# A nanobody against an Acetobacteraceae ferredoxin-type protein

The target is a 2Fe-2S ferredoxin-type domain-containing protein from Acetobacteraceae.

Target sequence: MARVENTMSDQAFDVVLARSGRTVHVSAGQSIANALLDAGIDVAVACEEGMCGACVVPLLAGEADHRDTVLGDDEQQRAIALCCSRARTPSLTLDM

Starting nanobody, numbered sequentially along the chain: EVQLVESGGGLVQAGGSLRLSCVASGIGADLDYVAWYRQPPGNERDWVATIWPDFKFLADSVKGRFTVSRDNAKNTLYLQMNSLEPEDTATYYCWDYDRHIWGQGTLVTVSS

Backbone model:
Amino acid sequence: MARVENTMSDQAFDVVLARSGRTVHVSAGQSIANALLDAGIDVAVACEEGMCGACVVPLLAGEADHRDTVLGDDEQQRAIALCCSRARTPSLTLDM
Amino acid sequence: EVQLVESGGGLVQAGGSLRLSCVASGIGADLDYVAWYRQPPGNERDWVATIWPDFKFLADSVKGRFTVSRDNAKNTLYLQMNSLEPEDTATYYCWDYDRHIWGQGTLVTVSS
């Protein structure tokens, strides 16, 4: 309990791109957006702070760790901001 | 080839309304994954809204004032802009996520 409360270490996870069929590994110190860009997948890049919706994409499966300031409760069930949010599950599936 | 064409811009007084259209033309022109952006004079393009088949999402600065909709029969995207403010002055573009293409833009000028 105290270990989790003191340190929110980011965990690595996989992102499955449902339409392309690709799986991209996201390292613990790496945003989803940067992992996708490094893998040669175009991502709309407008900001880097999670304050805009340019990097928001539909979330098809998995549980997100939402860290943006732009998605409301209903939207969080169906979308994720690639620039700042992460995963609570070992993988996420995106409509990409 | 596919082209995106925005229209509906113009001069409007603060507090007024405009509806912008984005029409896709060309063979296979579907507007399934599209966004609206705007570029204020002398500034970079800013994201305004995204509309995907079962998802739409707007920037905080325009929530409550702007709405997005799609007419699939006309292959047209709309941006309804209400309660316009001078800071909404910009050239408005639509963007196709899958094709990575921009429209040519439509100018909106909001006078005080």

All structures and binding effects described here come from computation, and none has been measured.

## The aromatic face of CDR1 and CDR2

The first step puts Y33F, W52I, F55L and F57I on the binder, and predicted affinity decreases relative to the starting design, our baseline. There, Tyr33 of CDR1 lies against the target's Arg19. In CDR2, Trp52 covers target Val57 and Pro58, Phe55 meets target Ala79, and Phe57 rests on target Val56, Leu71 and Glu75. The variant cannot be placed reliably. Exchanging three rings for smaller aliphatic side chains may leave too little surface to cover this patch.

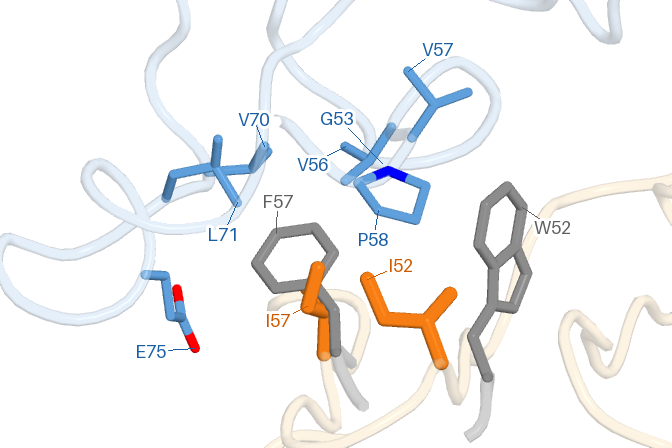
F57I and W52I near target Val56, Pro58 and Leu71, with old side chains in gray, new ones in orange and target residues in blue. Throughout, dashed lines are the polar contacts of just the one model drawn; only those that persist from model to model count as bonds in the text.

Predicted affinity for the Y33R, W52M, F55L, F57P variant goes down. The same rings are replaced, and again no dependable binding mode emerges. An arginine at binder position 33 could repel the target's Arg19, while proline at binder position 57 offers less surface and constrains the backbone. Either could contribute.

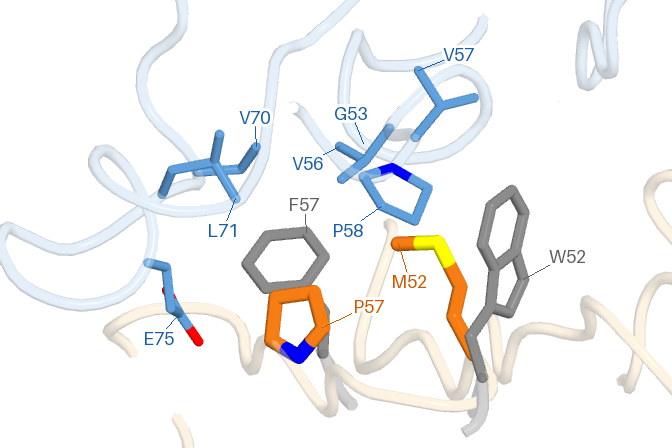
W52M and F57P beside target Val56, Val57, Pro58 and Leu71.

With Y33F, W52M, F55L and H100K, modelled target engagement is comparable to the baseline. The binder shifts, taking Phe33 to target Val57 and Pro58 and Leu55 to target Glu75. Met52 keeps the tryptophan's partners and adds target Val56. In CDR3, Lys100 leans on target Asp42 as histidine did, and Tyr97 gains a hydrogen bond to the backbone of target Ala54. Some rings can apparently be exchanged when the interface rearranges, but the starting design remains the baseline.

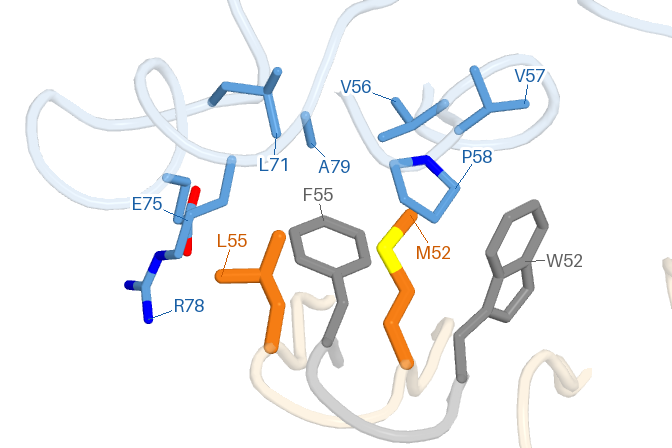
W52M and F55L with target Val56, Pro58, Glu75 and Ala79.

## The Leu71 patch and the Arg19 edge of the target

Placing F57R and D98L on the binder decreases predicted affinity. In the baseline, Asp98 of CDR3 forms a salt bridge with the target's Arg19. Leucine cannot do that, and the new arginine would bring charge to the nonpolar patch at target Val56 and Leu71. The modelled complex is too uncertain to show which matters more.

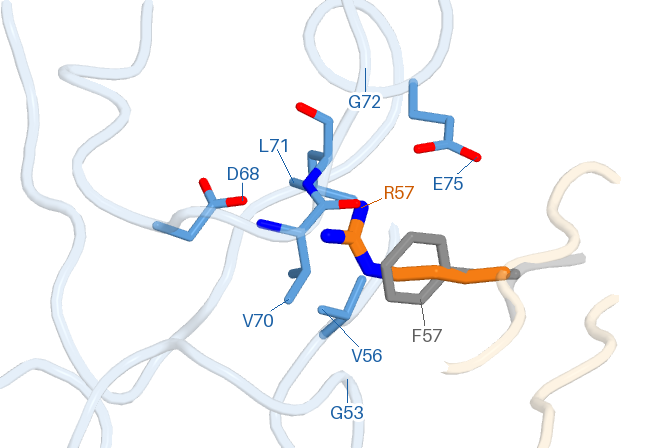
F57R, with the variant overlaid on the earlier design's pose, near target Val56, Leu71 and Glu75.

Predicted affinity for the F57R, D98I variant also goes down. Isoleucine likewise gives up the salt bridge, and the binder finds no convincing orientation. Since this step and the last share F57R, neither tells us whether a hydrophobic residue at binder position 98 is harmful in itself.

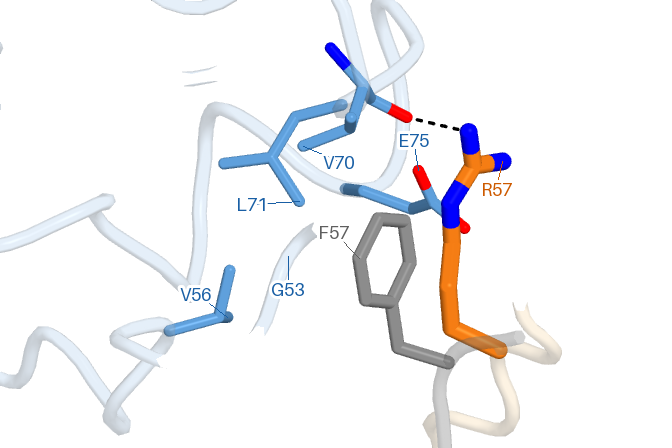
F57R beside target Val56, Val70, Leu71 and Glu75.

With F55M, F57L, Y97W and D98F, modelled target engagement improves relative to the baseline. The binder repositions, with Leu57 keeping the phenylalanine's partners and Met55 reaching target Glu75 and Arg78 as well as Ala79. Where the binder's Tyr97 only grazed target Ala54, Trp97 sits against target Val43, Val57 and Met96. Phe98 lies on target Arg19, Asp95 and Met96.

The target's Arg19 now takes its salt bridge from the binder's Asp32, while binder Tyr33 leaves it for target Pro58. My reading is that CDR3 buries more nonpolar surface while CDR1 takes over the charge pairing, though no mutation is isolated. All four pass into the new baseline.

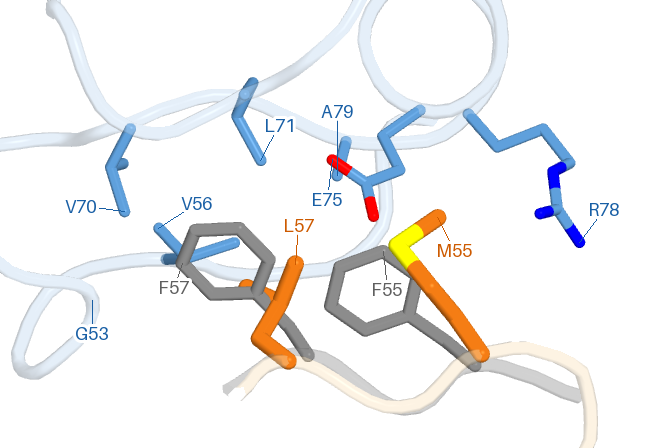
F57L and F55M with target Val56, Leu71, Glu75, Arg78 and Ala79.

Introducing M55D and F98D on the binder sharply decreases predicted affinity. Both positions adjoin target arginines, Arg78 and Arg19, so aspartate might seem a natural partner, yet the variant has no trustworthy placement. The target's Glu75 and Asp95 are also close, and short acidic side chains probably sacrifice packing while inviting repulsion.

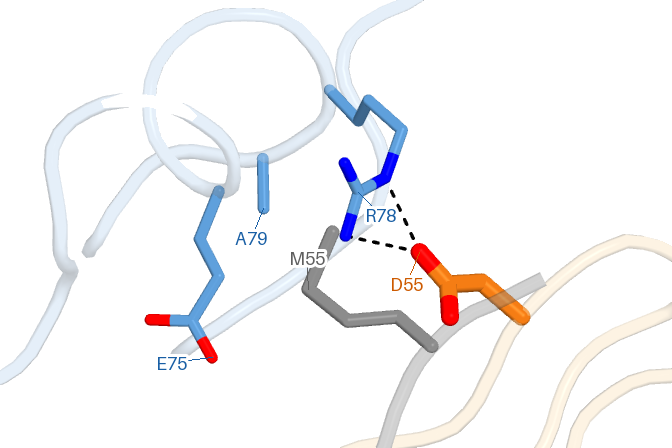
M55D beside target Glu75, Arg78 and Ala79.

## The target strand from Val56 to Pro58

Predicted affinity for the Y33L, W52L, W97R, F98Y variant goes down. The baseline's Tyr33 hydrogen-bonds to the backbone of target Val56 and, with Trp52, covers this strand. Leu33 makes no lasting contact, and Leu52 only skims the surface. The binder's Arg97 does bond to that backbone, but the tryptophan's nonpolar contacts are gone, and Tyr98 merely brushes target Asp42. The polar contact seems poor compensation for so much lost packing.

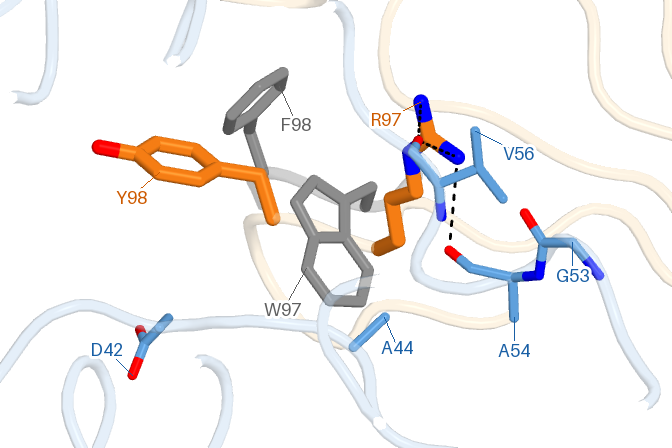
W97R and F98Y, with the old binder overlaid on the new pose, near target Asp42, Ala44 and Val56.

With Y33V and W52V, modelled target engagement is greatly reduced. This step alters only the two binder rings lying over target Val56 and Pro58, and the complex becomes poorly defined. Valine is hydrophobic but short, and its side chain cannot hydrogen-bond, which suggests that nonpolar character alone does not satisfy the strand.

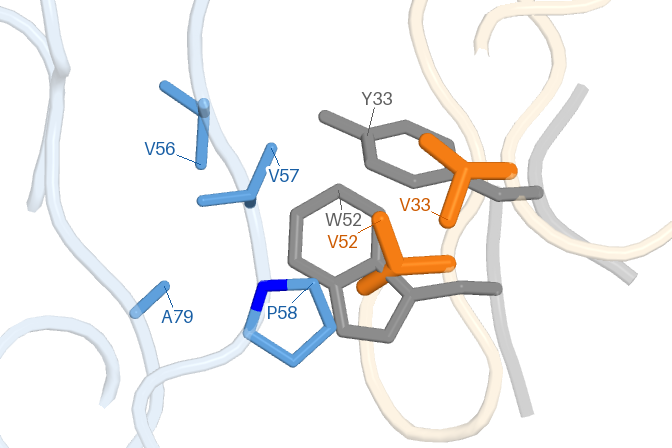
Y33V and W52V with target Val56, Val57 and Pro58.

Putting W97Y and F98R on the binder strongly decreases predicted affinity. Both baseline rings touch the target's Met96, and their replacements cannot be located with confidence. Tyrosine offers less surface than tryptophan, and arginine would set a positive charge beside target Arg19. Both are plausible costs, and the baseline stands.

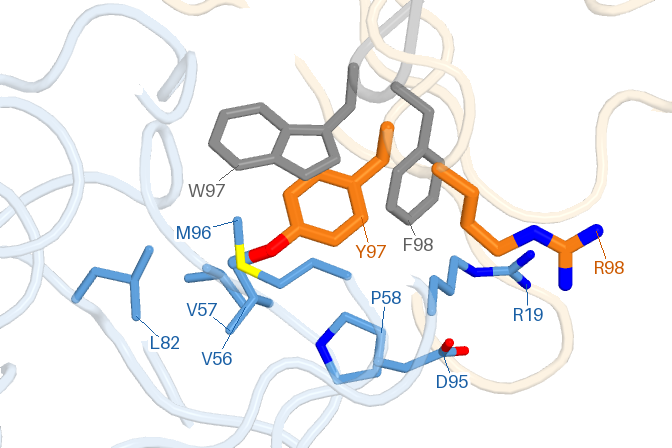
W97Y and F98R near target Arg19, Val57, Asp95 and Met96.

Predicted affinity for the W52Y, K56H variant goes up by a large margin. The binder's Tyr52 keeps the tryptophan's contacts with target Val56 and Pro58 and adds a hydrogen bond to the Val56 backbone. Binder Tyr33 now bonds to the backbone of target Asp95, while Met55 releases target Glu75 and Phe98 releases target Asp95.

His56 in CDR2, like the lysine before it, hardly reaches target Glu75. That makes Tyr52, which can both cover the strand and satisfy its backbone, the likelier source of the gain, although the mutations are not tested apart. Both are carried forward as the baseline.

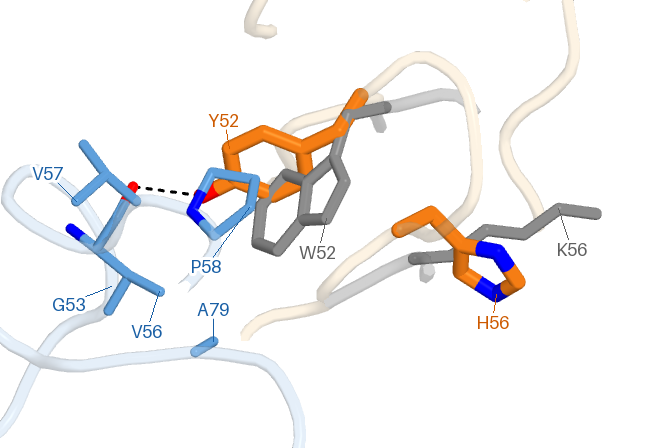
W52Y and K56H with target Val56, Val57, Pro58 and Ala79.

## The flanks at target Arg19 and Arg78

With Y33R, T50S, D54S and F98Q, modelled target engagement is much reduced. In the baseline, Tyr33 spans target Pro58 and Asp95, and Phe98 rests on target Arg19 and Met96. In CDR2, Asp54 makes a backbone hydrogen bond with target Arg78, while Thr50 scarcely meets target Gly53. The variant has no reliable geometry to inspect. I suspect the loss of the rings, but the serines cannot be excluded.

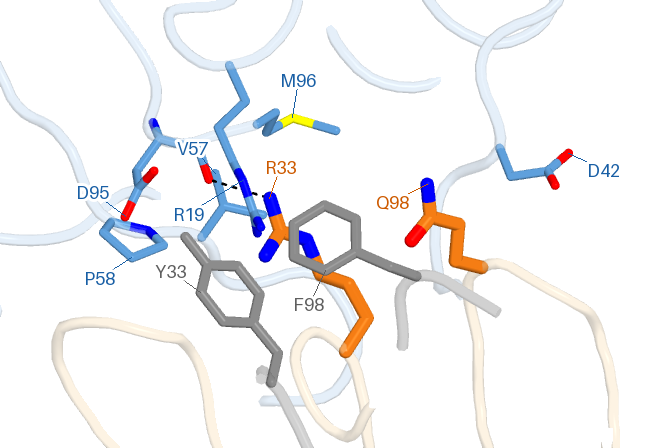
Y33R and F98Q near target Arg19, Pro58, Asp95 and Met96.

Placing Y33R and F98H on the binder decreases predicted affinity steeply. Arg33 preserves the contact with target Pro58 and the bond to the Asp95 backbone, but lacks tyrosine's further hydrogen bond to that residue. His98 hydrogen-bonds to target Arg19 and stays against it, yet loses target Met96. Farther away, binder Met55 comes off target Ala79 and binder Trp97 off target Ala44. Reasonable local contacts thus appear to come at the price of looser packing across the interface.

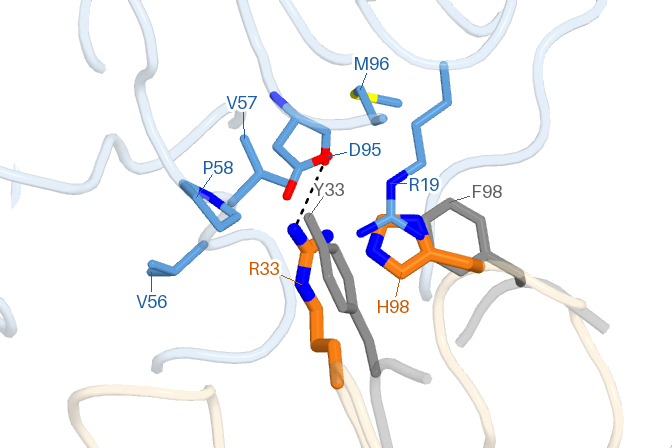
Y33R and F98H with target Arg19, Pro58, Asp95 and Met96.

Predicted affinity for the M55L, L57F variant goes far down. The baseline's Met55 lies along target Arg78 and Ala79, and its Leu57 against target Val56, Leu71 and Glu75. With no credible placement for the variant, contacts cannot explain the drop. The same leucine and phenylalanine were tolerated in the third step, so perhaps the present arrangement has less room for a branch at 55 or a ring at 57.

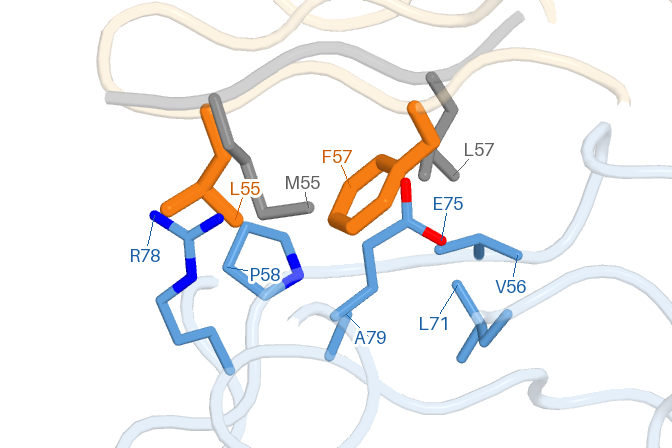
L57F and M55L beside target Val56, Leu71, Arg78 and Ala79.

With D32Q and F98I, modelled target engagement falls far below the baseline. Neutral Gln32 in CDR1 gives up the salt bridge and only just reaches the target's Arg19, while the binder's Ile98 holds no stable contact. Binder Tyr33 picks up contact with Arg19 without rescuing the result. This arginine seems best served by a carboxylate and a flat ring together, though their separate shares are unknown.

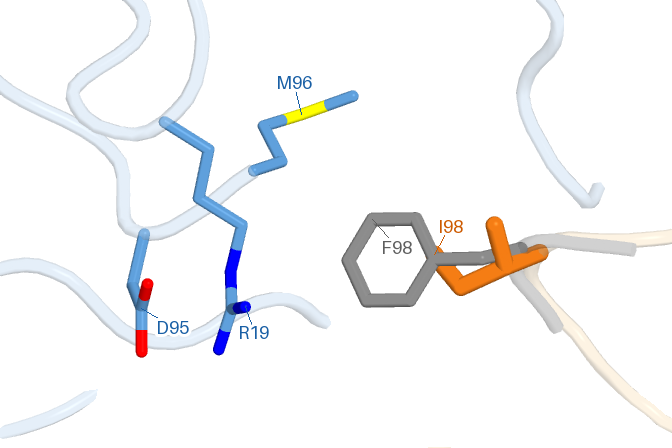
F98I near target Arg19, Asp95 and Met96.

Introducing Y33R, Y52Q, M55L and F98I on the binder greatly decreases predicted affinity. This removes the tyrosines on target Pro58 and the ring on target Arg19, and replaces the methionine at target Arg78. No clear binding mode remains. Arginine and glutamine can donate hydrogen bonds, but presumably cannot supply the broad, rigid surface that tyrosine brings with them.

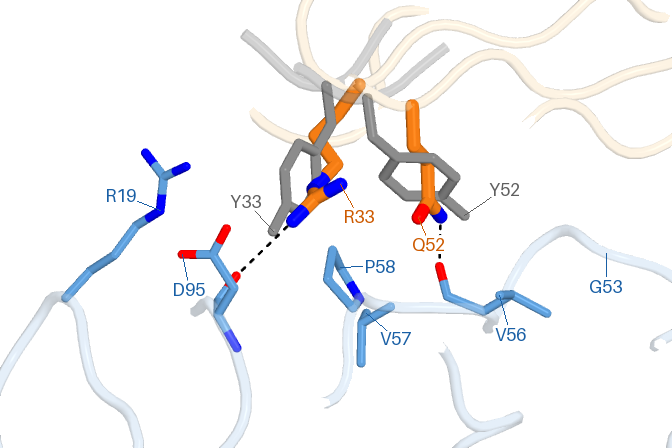
Y33R and Y52Q with target Arg19, Val56, Pro58 and Asp95.

## The whole interface

The best design carries W52Y, F55M, K56H, F57L, Y97W and D98F. Its predicted binding is far better than that of the starting nanobody, and its interface is modelled with moderate confidence.

Final sequence: EVQLVESGGGLVQAGGSLRLSCVASGIGADLDYVAWYRQPPGNERDWVATIYPDMHLLADSVKGRFTVSRDNAKNTLYLQMNSLEPEDTATYYCWDWFRHIWGQGTLVTVSS

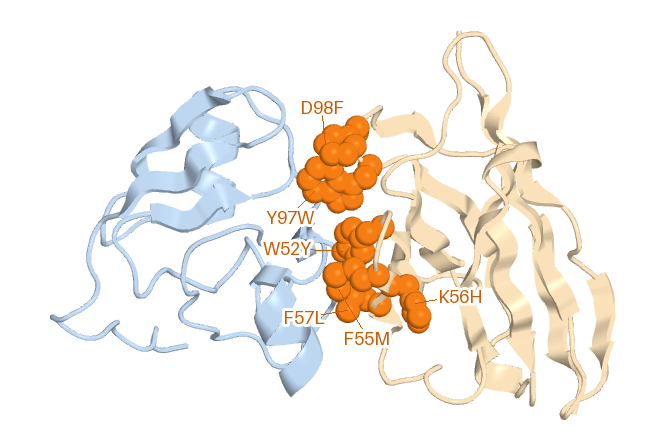
The final complex, with the target in pale blue, the binder in pale orange and side chains that differ from the start as orange spheres.

The predictions favor a binder that covers the target's Val56 to Pro58 strand with rings that also hydrogen-bond. Tyrosines at binder positions 33 and 52 do this, sharing target Pro58 and bonding to target Asp95 and the Val56 backbone, respectively. In CDR3 they favor large aromatics, with Trp97 on target Ala44 and Val57, and Phe98 on target Arg19 and Met96. An acid at binder position 32 supplies that arginine's counter-charge.

On the other flank, the favored combination is a flexible Met55 against target Arg78 and Ala79 and a compact Leu57 against target Val56, Leu71 and Glu75. The binder's Asp54 and His100 add contacts with target Arg78 and Asp42. Its framework Trp47 covers target Cys52 to Ala54, although no step tests its importance.

The predictions disfavor shrinking both binder rings at 33 and 52 to valine or leucine, and variants that introduce charge at 33, 55, 57, 97 or 98 all fare worse, even with an opposite charge nearby. Because every step combines mutations, these preferences belong to combinations, and even conservative hydrophobic swaps can be costly in the model once the surrounding interface has changed.